# Antibody variants against 2-phospho-L-lactate guanylyltransferase

A tyrosine on a strand near the N terminus marks this site on 2-phospho-L-lactate guanylyltransferase from Actinomycetes. The site consists mostly of strands and mixes aliphatic residues and prolines with acidic side chains.

Target sequence: MQGTVYTFETDSREGVVLLDDGSPVPFDAAAFDAGGMRFLRPGQRVRMTLDPAGGRVVLVTLHTLPDPLR

Starting antibody Fv: VH: QVQLQQSGPRLVRPSQTLSLTCAISGDSVTASGIAWSWIRQSPSRGLEWLGRTFARSPFSDDYAVSVKSRITVNPDTSRNQFTLQLNSVTPEDTALYYCARMVLVSDSTNLLTDYWGQGTLVTVSS VL: QSALTQPASVSGSPGQSITISCTGTSSDVRRMSAISWYQQHPDKAPKVLLYEVSKRPSGVSSRFSGSKSGNTASLTISGLQAEDQADYHCSSARILSPMVFGGGTKLTVL

Computed backbone of the complex, before any changes:
């Protein structure tokens, strides 16, 4: 799913993405680190991958980037 | 000016479902960056947060572990309100129940609870 | 089961300053940066006094101030008045975690 970065805290690497309907979706440091980026800024378009079981965000990365290779 | 008006029963029998309604004026239940919460207060437990909804996103909803298996918080866009359903109540659920608005603080992951309903005293008793 | 510890009661005389503490039980300093304070008079809903440790919403008197040191946040009420007699609650709320409250502090103005 896709959205726009609302806030990103550089020290904790946590943040919030707004979906196009305005719904906030939080992400933690593990989800951010999986995306292979150094930081995010408010206004950036991102895509997110959810945990199949719980609806938690497990990956956040820039909209145009492919999923990071393992 | 945001106002939260509560309604619902004052007496509920054990094992039944407690249902409360919070009507919103001065804001929309679907407002961006706003969560709608239920909080209760008792002499033995003090203030206890029960759960919240961001109306449109189930991924951002959250519930207290103590009630997670029994609670539902439902927004109602057509009536601009939200509800609490707490199933299988016991006398330990006797409390003063509040609805509240929570705002996602600018440039932050922190939430601010800035408006509270008037409170509804619910007694769970035979 | 409170993750935040407050004294059960404090007292002061009119015109004095008093301080109410709110101490976290863990090393998670992010919880303490999200501290809010609420005033609750008898038979009334809580009303926010401070958020994010020290920020004061519009309409709240500057007699209420807040600070944090390590794992402890503090509410200070200066120029104590009779109407300040109430219960005071601290809380921490972040979108990534459940909201928690302190046990509450009853302030008596003598």
């Amino acid at each position: 799913m896709q959205g726009t970065v609302y806030t990103f805290e550089t020290d904790s690497r946590e943040g919030v993405v707004l979906l196009d309907d305005g719904s906030p979706v939080p992400f933690d440091a593990a989800a951010f680190d999986a995306g292979g980026m150094r930081f995010l800024r408010p206004g950036q378009r991102v895509r997110m991958t959810l945990d199949p079981a719980g609806g938690r965000v497990v990956l956040v990365t820039l909209h145009t980037l492919p999923d990071p290779l393992r | 000016q945001v106002q939260l008006q509560q309604s619902g029963p004052r007496l509920v029998r054990p094992s039944q479902t407690l249902s409360l309604t919070c009507a919103i004026s001065g804001d929309s239940v679907t407002a961006s960056g706003i969560a709608w919460s239920w909080i209760r207060q008792s002499p033995s437990r003090g203030l206890e947060w029960l759960g919240r909804t961001f109306a449109r996103s189930p991924f951002s909803d959250d519930y207290a572990v103590s009630v997670k298996s029994r609670i539902t918080v439902n927004p109602d866009t057509s009536r601009n309100q939200f509800t609490l359903q707490l199933n299988s109540v016991t006398p330990e659920d006797t409390a003063l129940y509040y609805c509240a608005r929570m705002v996602l603080v600018s440039d932050s992951t922190n939430l601010l609870t800035d408006y509270w309903g008037q409170g509804t005293l619910v007694t769970v008793s035979s | 089961q409170s993750a935040l510890t407050q004294p059960a009661s404090v007292s002061g005389s009119p015109g004095q300053s008093i301080t109410i503490s709110c101490t976290g039980t863990s090393s998670d300093v992010r919880r303490m940066s999200a501290i809010s304070w609420y005033q609750q008079h008898p038979d009334k809903a809580p009303k926010v006094l401070l958020y994010e440790v020290s920020k004061r919403p519009s309409g709240v008197s500057s007699r209420f101030s807040g600070s944090k040191s390590g794992n402890t946040a503090s509410l200070t009420i200066s120029g104590l008045q009779a109407e300040d007699q109430a219960d005071y609650h601290c809380s921490s709320a972040r979108i990534l975690s459940p909201m928690v409250f302190g046990g509450g502090t009853k302030l008596t103005v003598l």

Numbering is sequential along each chain, and binder residues are labelled heavy or light. All structures, and the effects judged from their interfaces, are computed rather than measured. Each candidate is compared with the incumbent, the best design so far.

## 1. Light R30L/R94Q

Light R30 in CDR-L1 rests against target S12, and light R94 in CDR-L3 forms a salt bridge with target E14. In the prediction, R30L/R94Q appears to impair binding severely. The candidate cannot be placed reliably, so its contacts are unknown. Removing two positive charges near an acidic patch may be responsible, but the changes are not separated.

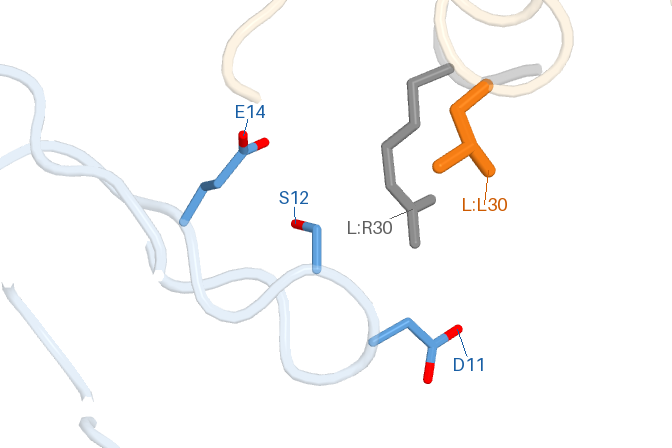
Light R30L laid onto the earlier pose, with the old side chain gray, the new one orange and target D11, S12 and E14 blue. These views use one predicted model apiece and draw its polar contacts as dashes; the text counts only contacts that most of the models share.

## 2. Heavy L104S/T109N

In CDR-H3, heavy L104 contacts target Y6, while heavy T109 hydrogen-bonds to target E9 and touches G15. What L104S/T109N does to predicted binding is reduce it sharply. No dependable pose emerges. Lost nonpolar contact with the tyrosine or altered hydrogen-bond geometry could each contribute.

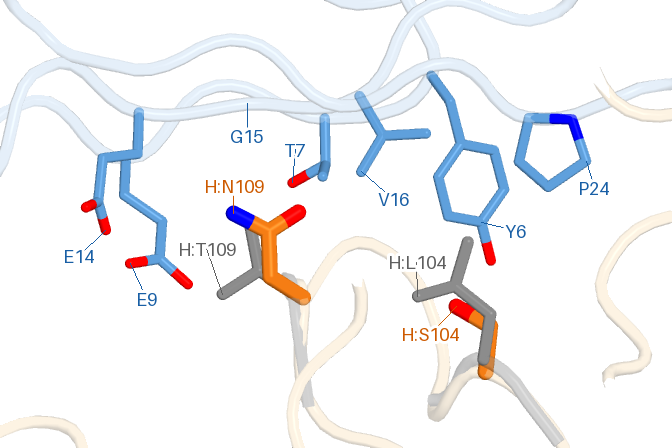
Heavy L104S/T109N laid onto the earlier pose, near target Y6, E9 and G15.

## 3. Heavy G33M

Heavy G33 in CDR-H1 only grazes target G22. Introduced into the incumbent, G33M produces a gain in predicted binding and is carried forward. The methionine reaches target Y6 and L18, probably burying hydrophobic surface that glycine, with no side chain, leaves uncovered.

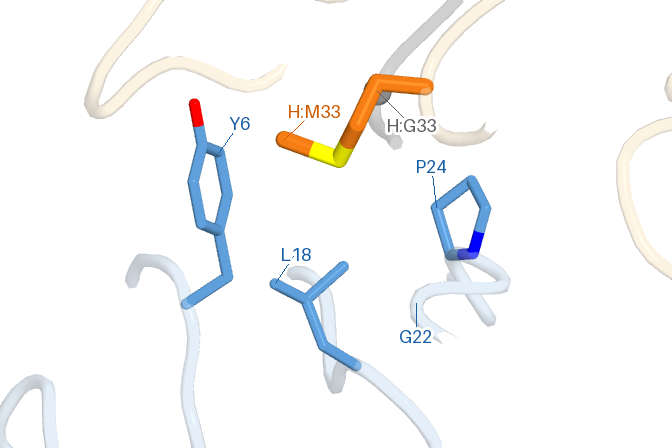
Heavy G33M with target Y6, L18, G22 and P24.

## 4. Heavy S108A

Heavy S108 in CDR-H3 makes marginal contact with target Y6 and T7. When introduced into this binder, S108A greatly impairs modelled binding. The pose becomes uncertain, and such light contacts do not explain the loss. The missing hydroxyl may help shape the loop.

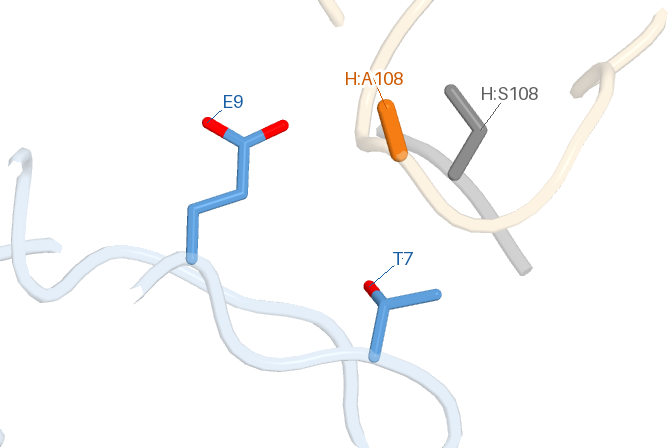
Heavy S108A with target T7 and E9.

## 5. Light R30Y

Light R30 lies against target S12. Its replacement by tyrosine is worth a look, because it does not appreciably move predicted binding. The tyrosine contacts target D11 and S12 and hydrogen-bonds to the D11 backbone. These contacts may simply compensate for what arginine offers, and the incumbent stands.

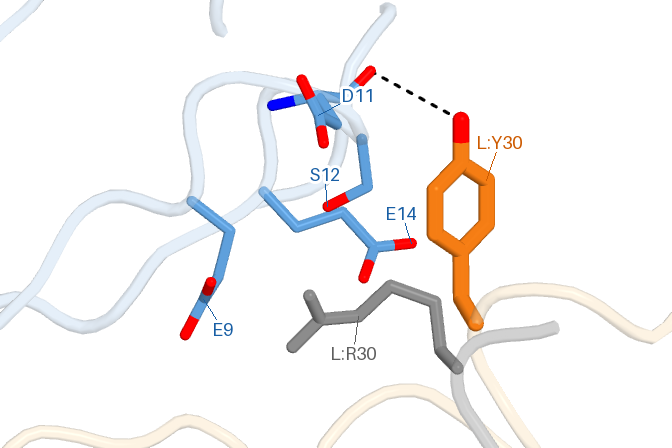
Light R30Y with target E9, D11, S12 and E14.

## 6. Heavy F59Y/D107R

Heavy F59 in CDR-H2 contacts target M1, V25, L50 and G55, while the backbone of heavy D107 in CDR-H3 hydrogen-bonds to target Y6 and T7. Given F59Y/D107R, predicted binding rises, and both changes enter the incumbent.

Heavy Y59 retains target M1 and L50. Heavy R107 keeps the backbone bonds and adds a hydrogen bond to the main chain of target Y6. Removing a negative charge near an acidic surface may also help, but neither change can be credited alone.

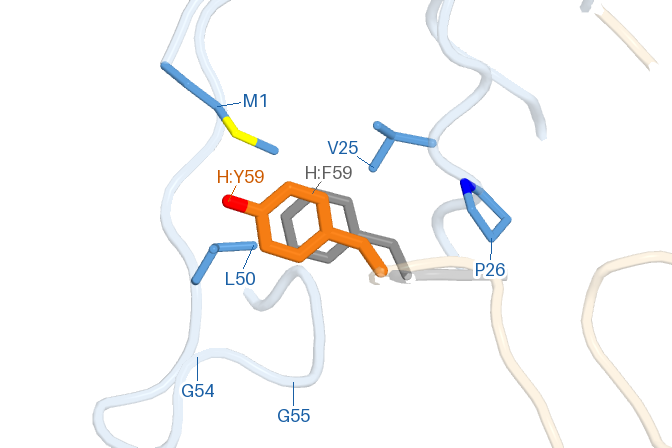
Heavy F59Y with target M1, V25, L50 and G55.

## 7. Heavy Y59I

Heavy Y59 sits against target M1 and L50. In the model, Y59I appears to improve binding, and the candidate becomes the incumbent. The isoleucine contacts target P26 and G55, while neighbouring heavy P58 gains target M1 and L19.

Heavy S32 trades its hydrogen bond to target G22 for packing, and heavy S57 and S60 lose theirs to the target P24 backbone. The compact, branched side chain may let CDR-H2 settle into a nonpolar fit that outweighs those bonds.

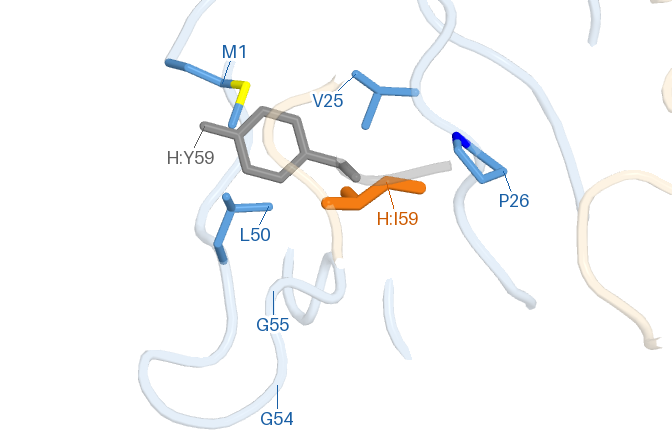
Heavy Y59I with target M1, P26, L50 and G55.

## 8. Heavy M33L

Heavy M33 covers target Y6 and L18. What M33L does to computed binding, relative to the incumbent, is essentially nothing. Leucine reaches the same residues, suggesting that either medium-sized hydrophobic side chain serves. Methionine is retained.

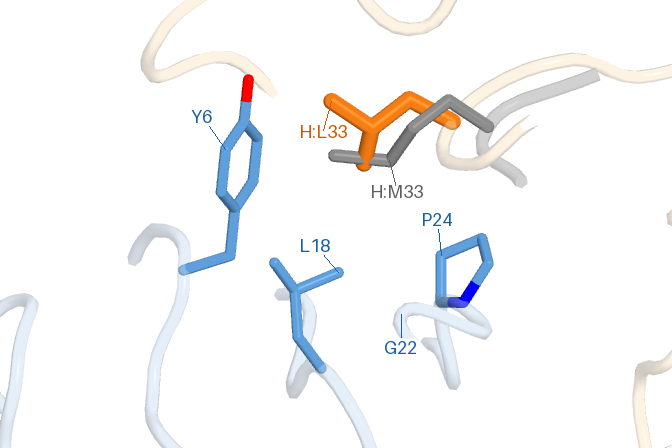
Heavy M33L with target Y6 and L18.

## 9. Heavy R107H

Heavy R107 bonds through its backbone to target Y6 and T7. Introduced into the incumbent, R107H produces no net change in predicted binding and is not kept. Histidine preserves only the bond to Y6. Elsewhere, heavy L104 gains target P24 and light I95 loses target V16. Arginine's full positive charge seems dispensable here.

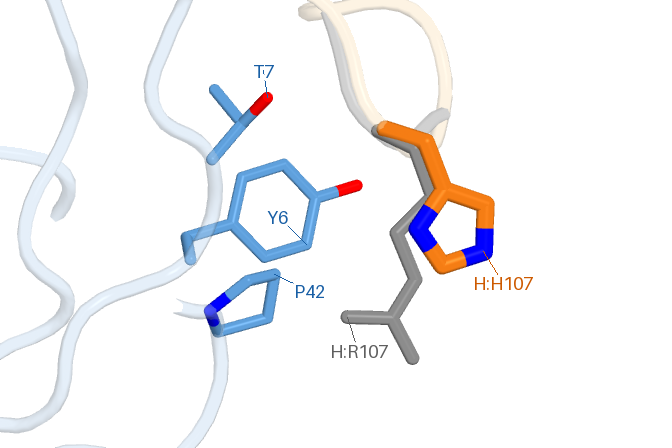
Heavy R107H with target Y6, T7 and P42.

## 10. Heavy F54M

Heavy F54 in CDR-H2 lies on target P24. When introduced into this binder, F54M has no clear effect on modelled binding. Methionine touches target P24 and P26, and heavy R56 picks up target D21, S23 and P24. However, heavy S32 loses target G22, and heavy P58 loses target M1 and L19. These shifts plausibly cancel, and phenylalanine stays.

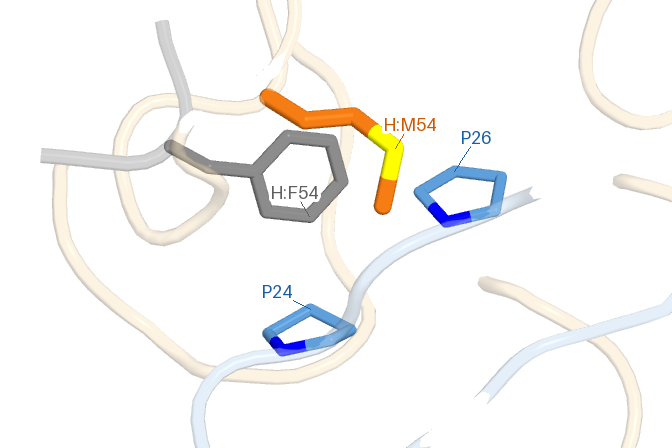
Heavy F54M with target P24 and P26.

## 11. Light R94S

In the incumbent, light R94 forms salt bridges with target E9 and E14. R94S merits attention because it leaves predicted binding about where it was. Serine makes no lasting target contact, and heavy T109 loses its hydrogen bond to target E9. The contacts do not explain this tolerance, although salt bridges often repay little more than the cost of shedding water. Arginine is retained.

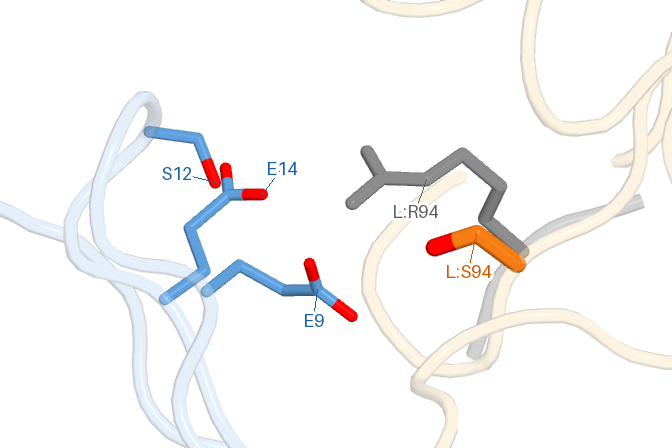
Light R94S with target E9, S12 and E14.

## 12. Light L96Y

Light L96 in CDR-L3 nestles among target E14, P26, F27 and D28. Given L96Y, computed binding drops. The tyrosine hydrogen-bonds to the target P26 backbone and contacts target P26 and R56, giving up leucine's other partners.

Despite new contacts elsewhere, heavy S32, M33 and L104 lose target G22, L18 and Y6, respectively. The larger ring probably fits poorly and shifts the whole Fv.

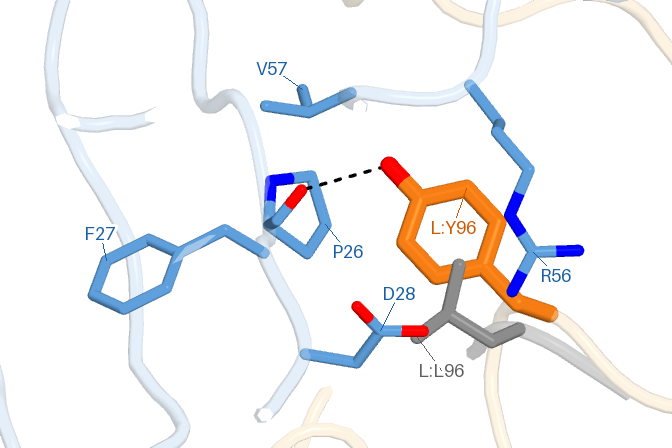
Light L96Y with target P26, F27, D28 and R56, the old binder laid onto the new pose.

## 13. Heavy M33W/I59M

Heavy M33 contacts target Y6 and L18, and heavy I59 contacts target P26 and G55. M33W/I59M appears to impair predicted binding severely. Tryptophan keeps the old partners and adds target P24, which heavy F54 loses, while heavy M59 holds only target P26. CDR-H2 gains hydrogen bonds to the target backbone, but heavy P58 leaves target M1. Crowding by the indole is plausible, though the changes are not isolated.

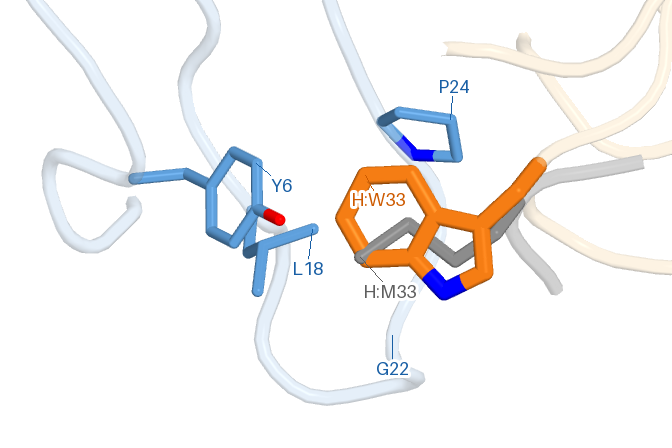
Heavy M33W with target Y6, L18, G22 and P24.

## 14. Heavy P58S/I59W

Heavy P58 rests on target M1, L19 and V25, and heavy I59 on target P26 and G55. What P58S/I59W does to modelled binding is reduce it. Serine has no stable target contact, and tryptophan lies against target L50 and G55. Heavy S60 and R107 gain hydrogen bonds, while light I95 loses target V16. The cost may come from losing proline's packing and rigidity, from the added bulk, or both.

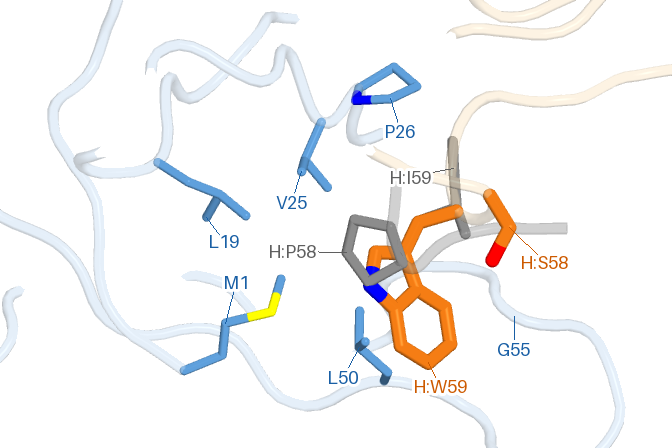
Heavy P58S/I59W with target M1, L19, V25, P26, L50 and G55.

## 15. Light R94E

Light R94 pairs with the carboxylates of target E9 and E14. Introduced into the incumbent, R94E produces a large loss in predicted binding. Glutamate finds no steady partner, and the bond from heavy T109 to target E9 disappears. Serine gives up the same interactions without penalty, so repulsion between like charges is the likely cause.

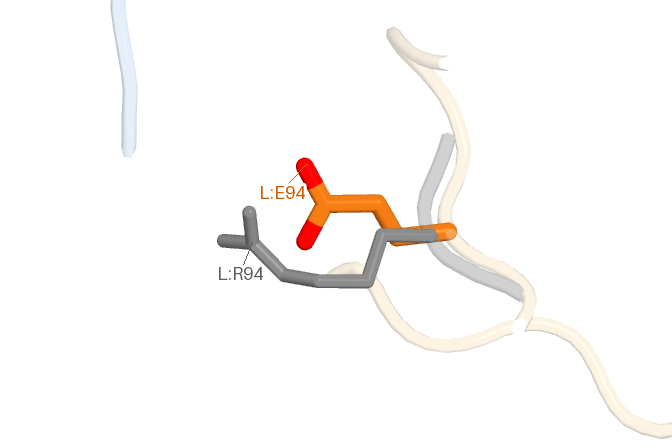
Light R94E, the old binder laid onto the new pose, with no target residue near enough to draw.

## 16. Heavy A31S/M33L

Heavy A31 in CDR-H1 has no persistent target contact, whereas heavy M33 touches target Y6 and L18. When introduced together, A31S/M33L have essentially no effect on computed binding and are not adopted. Serine also stays clear of the target and leucine preserves the packing, consistent with the result for M33L alone.

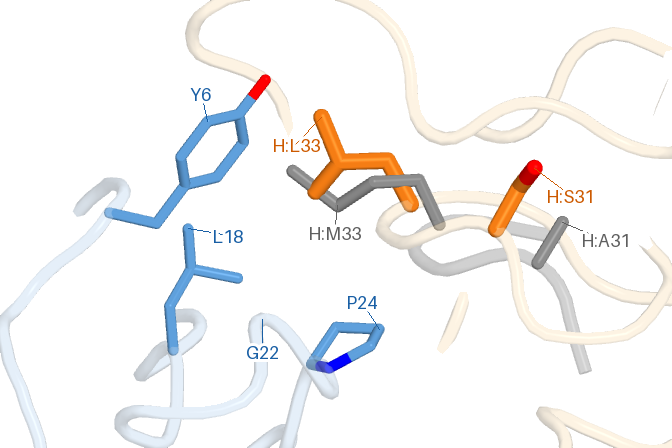
Heavy A31S/M33L with target Y6, L18, G22 and P24.

## 17. Heavy R107G

The main chain of heavy R107 hydrogen-bonds to target Y6 and T7. R107G is instructive because it does not shift predicted binding appreciably. Glycine keeps both bonds, which suggests that this position works mainly through its backbone. The incumbent is unchanged.

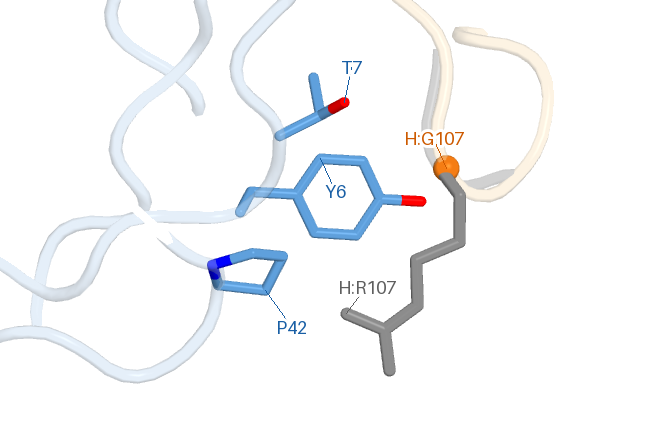
Heavy R107G with target Y6, T7 and P42.

## 18. Heavy S60N/S108L

Heavy S60 shares a backbone-to-backbone hydrogen bond with target G55, and heavy S108 brushes target Y6, T7 and V16. Given S60N/S108L, predicted binding drops steeply. Asparagine makes no steady target contact, and leucine lies against target Y6.

Heavy R107 and T109 lose their bonds to target Y6 and E9, respectively, and light I95 loses target V16. A disturbed CDR-H3 would fit the S108A result, but S60N may share responsibility.

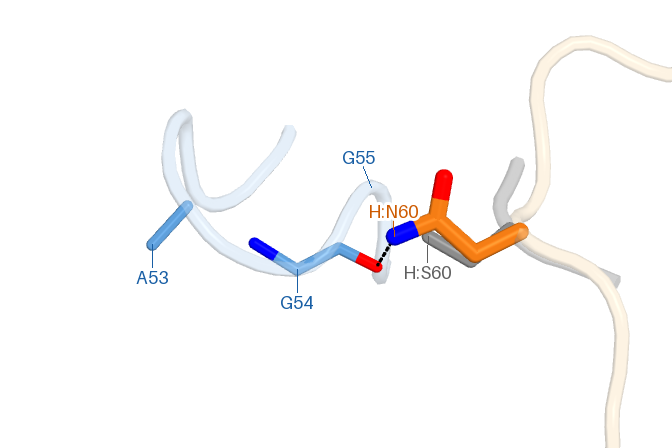
Heavy S60N with target A53, G54 and G55.

## The final design

Candidate 7 is the best overall and carries heavy G33M/F59I/D107R relative to the start. It is predicted to bind far better than the starting design, with moderate confidence in the modelled interface.

Final sequence: VH: QVQLQQSGPRLVRPSQTLSLTCAISGDSVTASMIAWSWIRQSPSRGLEWLGRTFARSPISDDYAVSVKSRITVNPDTSRNQFTLQLNSVTPEDTALYYCARMVLVSRSTNLLTDYWGQGTLVTVSS VL: QSALTQPASVSGSPGQSITISCTGTSSDVRRMSAISWYQQHPDKAPKVLLYEVSKRPSGVSSRFSGSKSGNTASLTISGLQAEDQADYHCSSARILSPMVFGGGTKLTVL

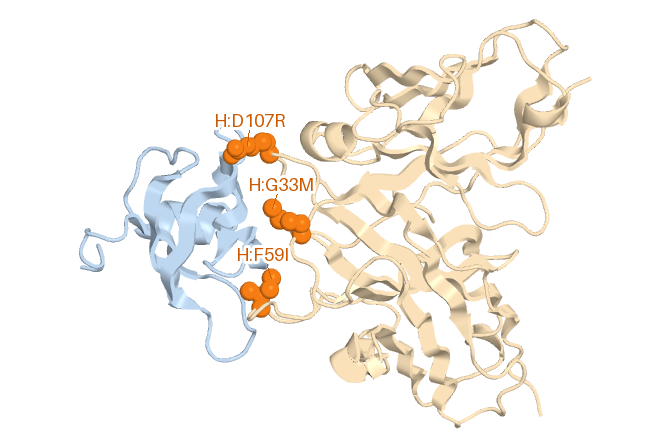
The final complex, with the target pale blue, the binder pale orange and the side chains that differ from the start as orange spheres.

## What this target wants from a binder

The predictions favor medium-sized hydrophobic side chains across the target's strands. Methionine or leucine at heavy 33 covers target Y6 and L18, isoleucine at heavy 59 meets target P26 and G55, and leucine at light 96 fits beside target P26 and F27. Phenylalanine or methionine serves at heavy 54, over target P24. Heavy P58, heavy L104 and light I95 extend this nonpolar surface, although none is tested alone.

In CDR-H3, the models favor keeping serine at heavy 108 and backbone hydrogen bonding at heavy 107, where arginine, histidine and glycine perform similarly. Heavy T109 and heavy S60 also supply hydrogen bonds, but their individual worth is unresolved. Near target E9 and E14, light 94 accepts arginine or serine, and light 30 accepts arginine or tyrosine beside target S12.

The predictions disfavor a negative charge at light 94, tyrosine at light 96, alanine at heavy 108 and glycine at heavy 33. Paired changes also argue, less directly, against tryptophan at heavy 33 or 59, serine at heavy 58 or 104, and removing light R30 and R94 together.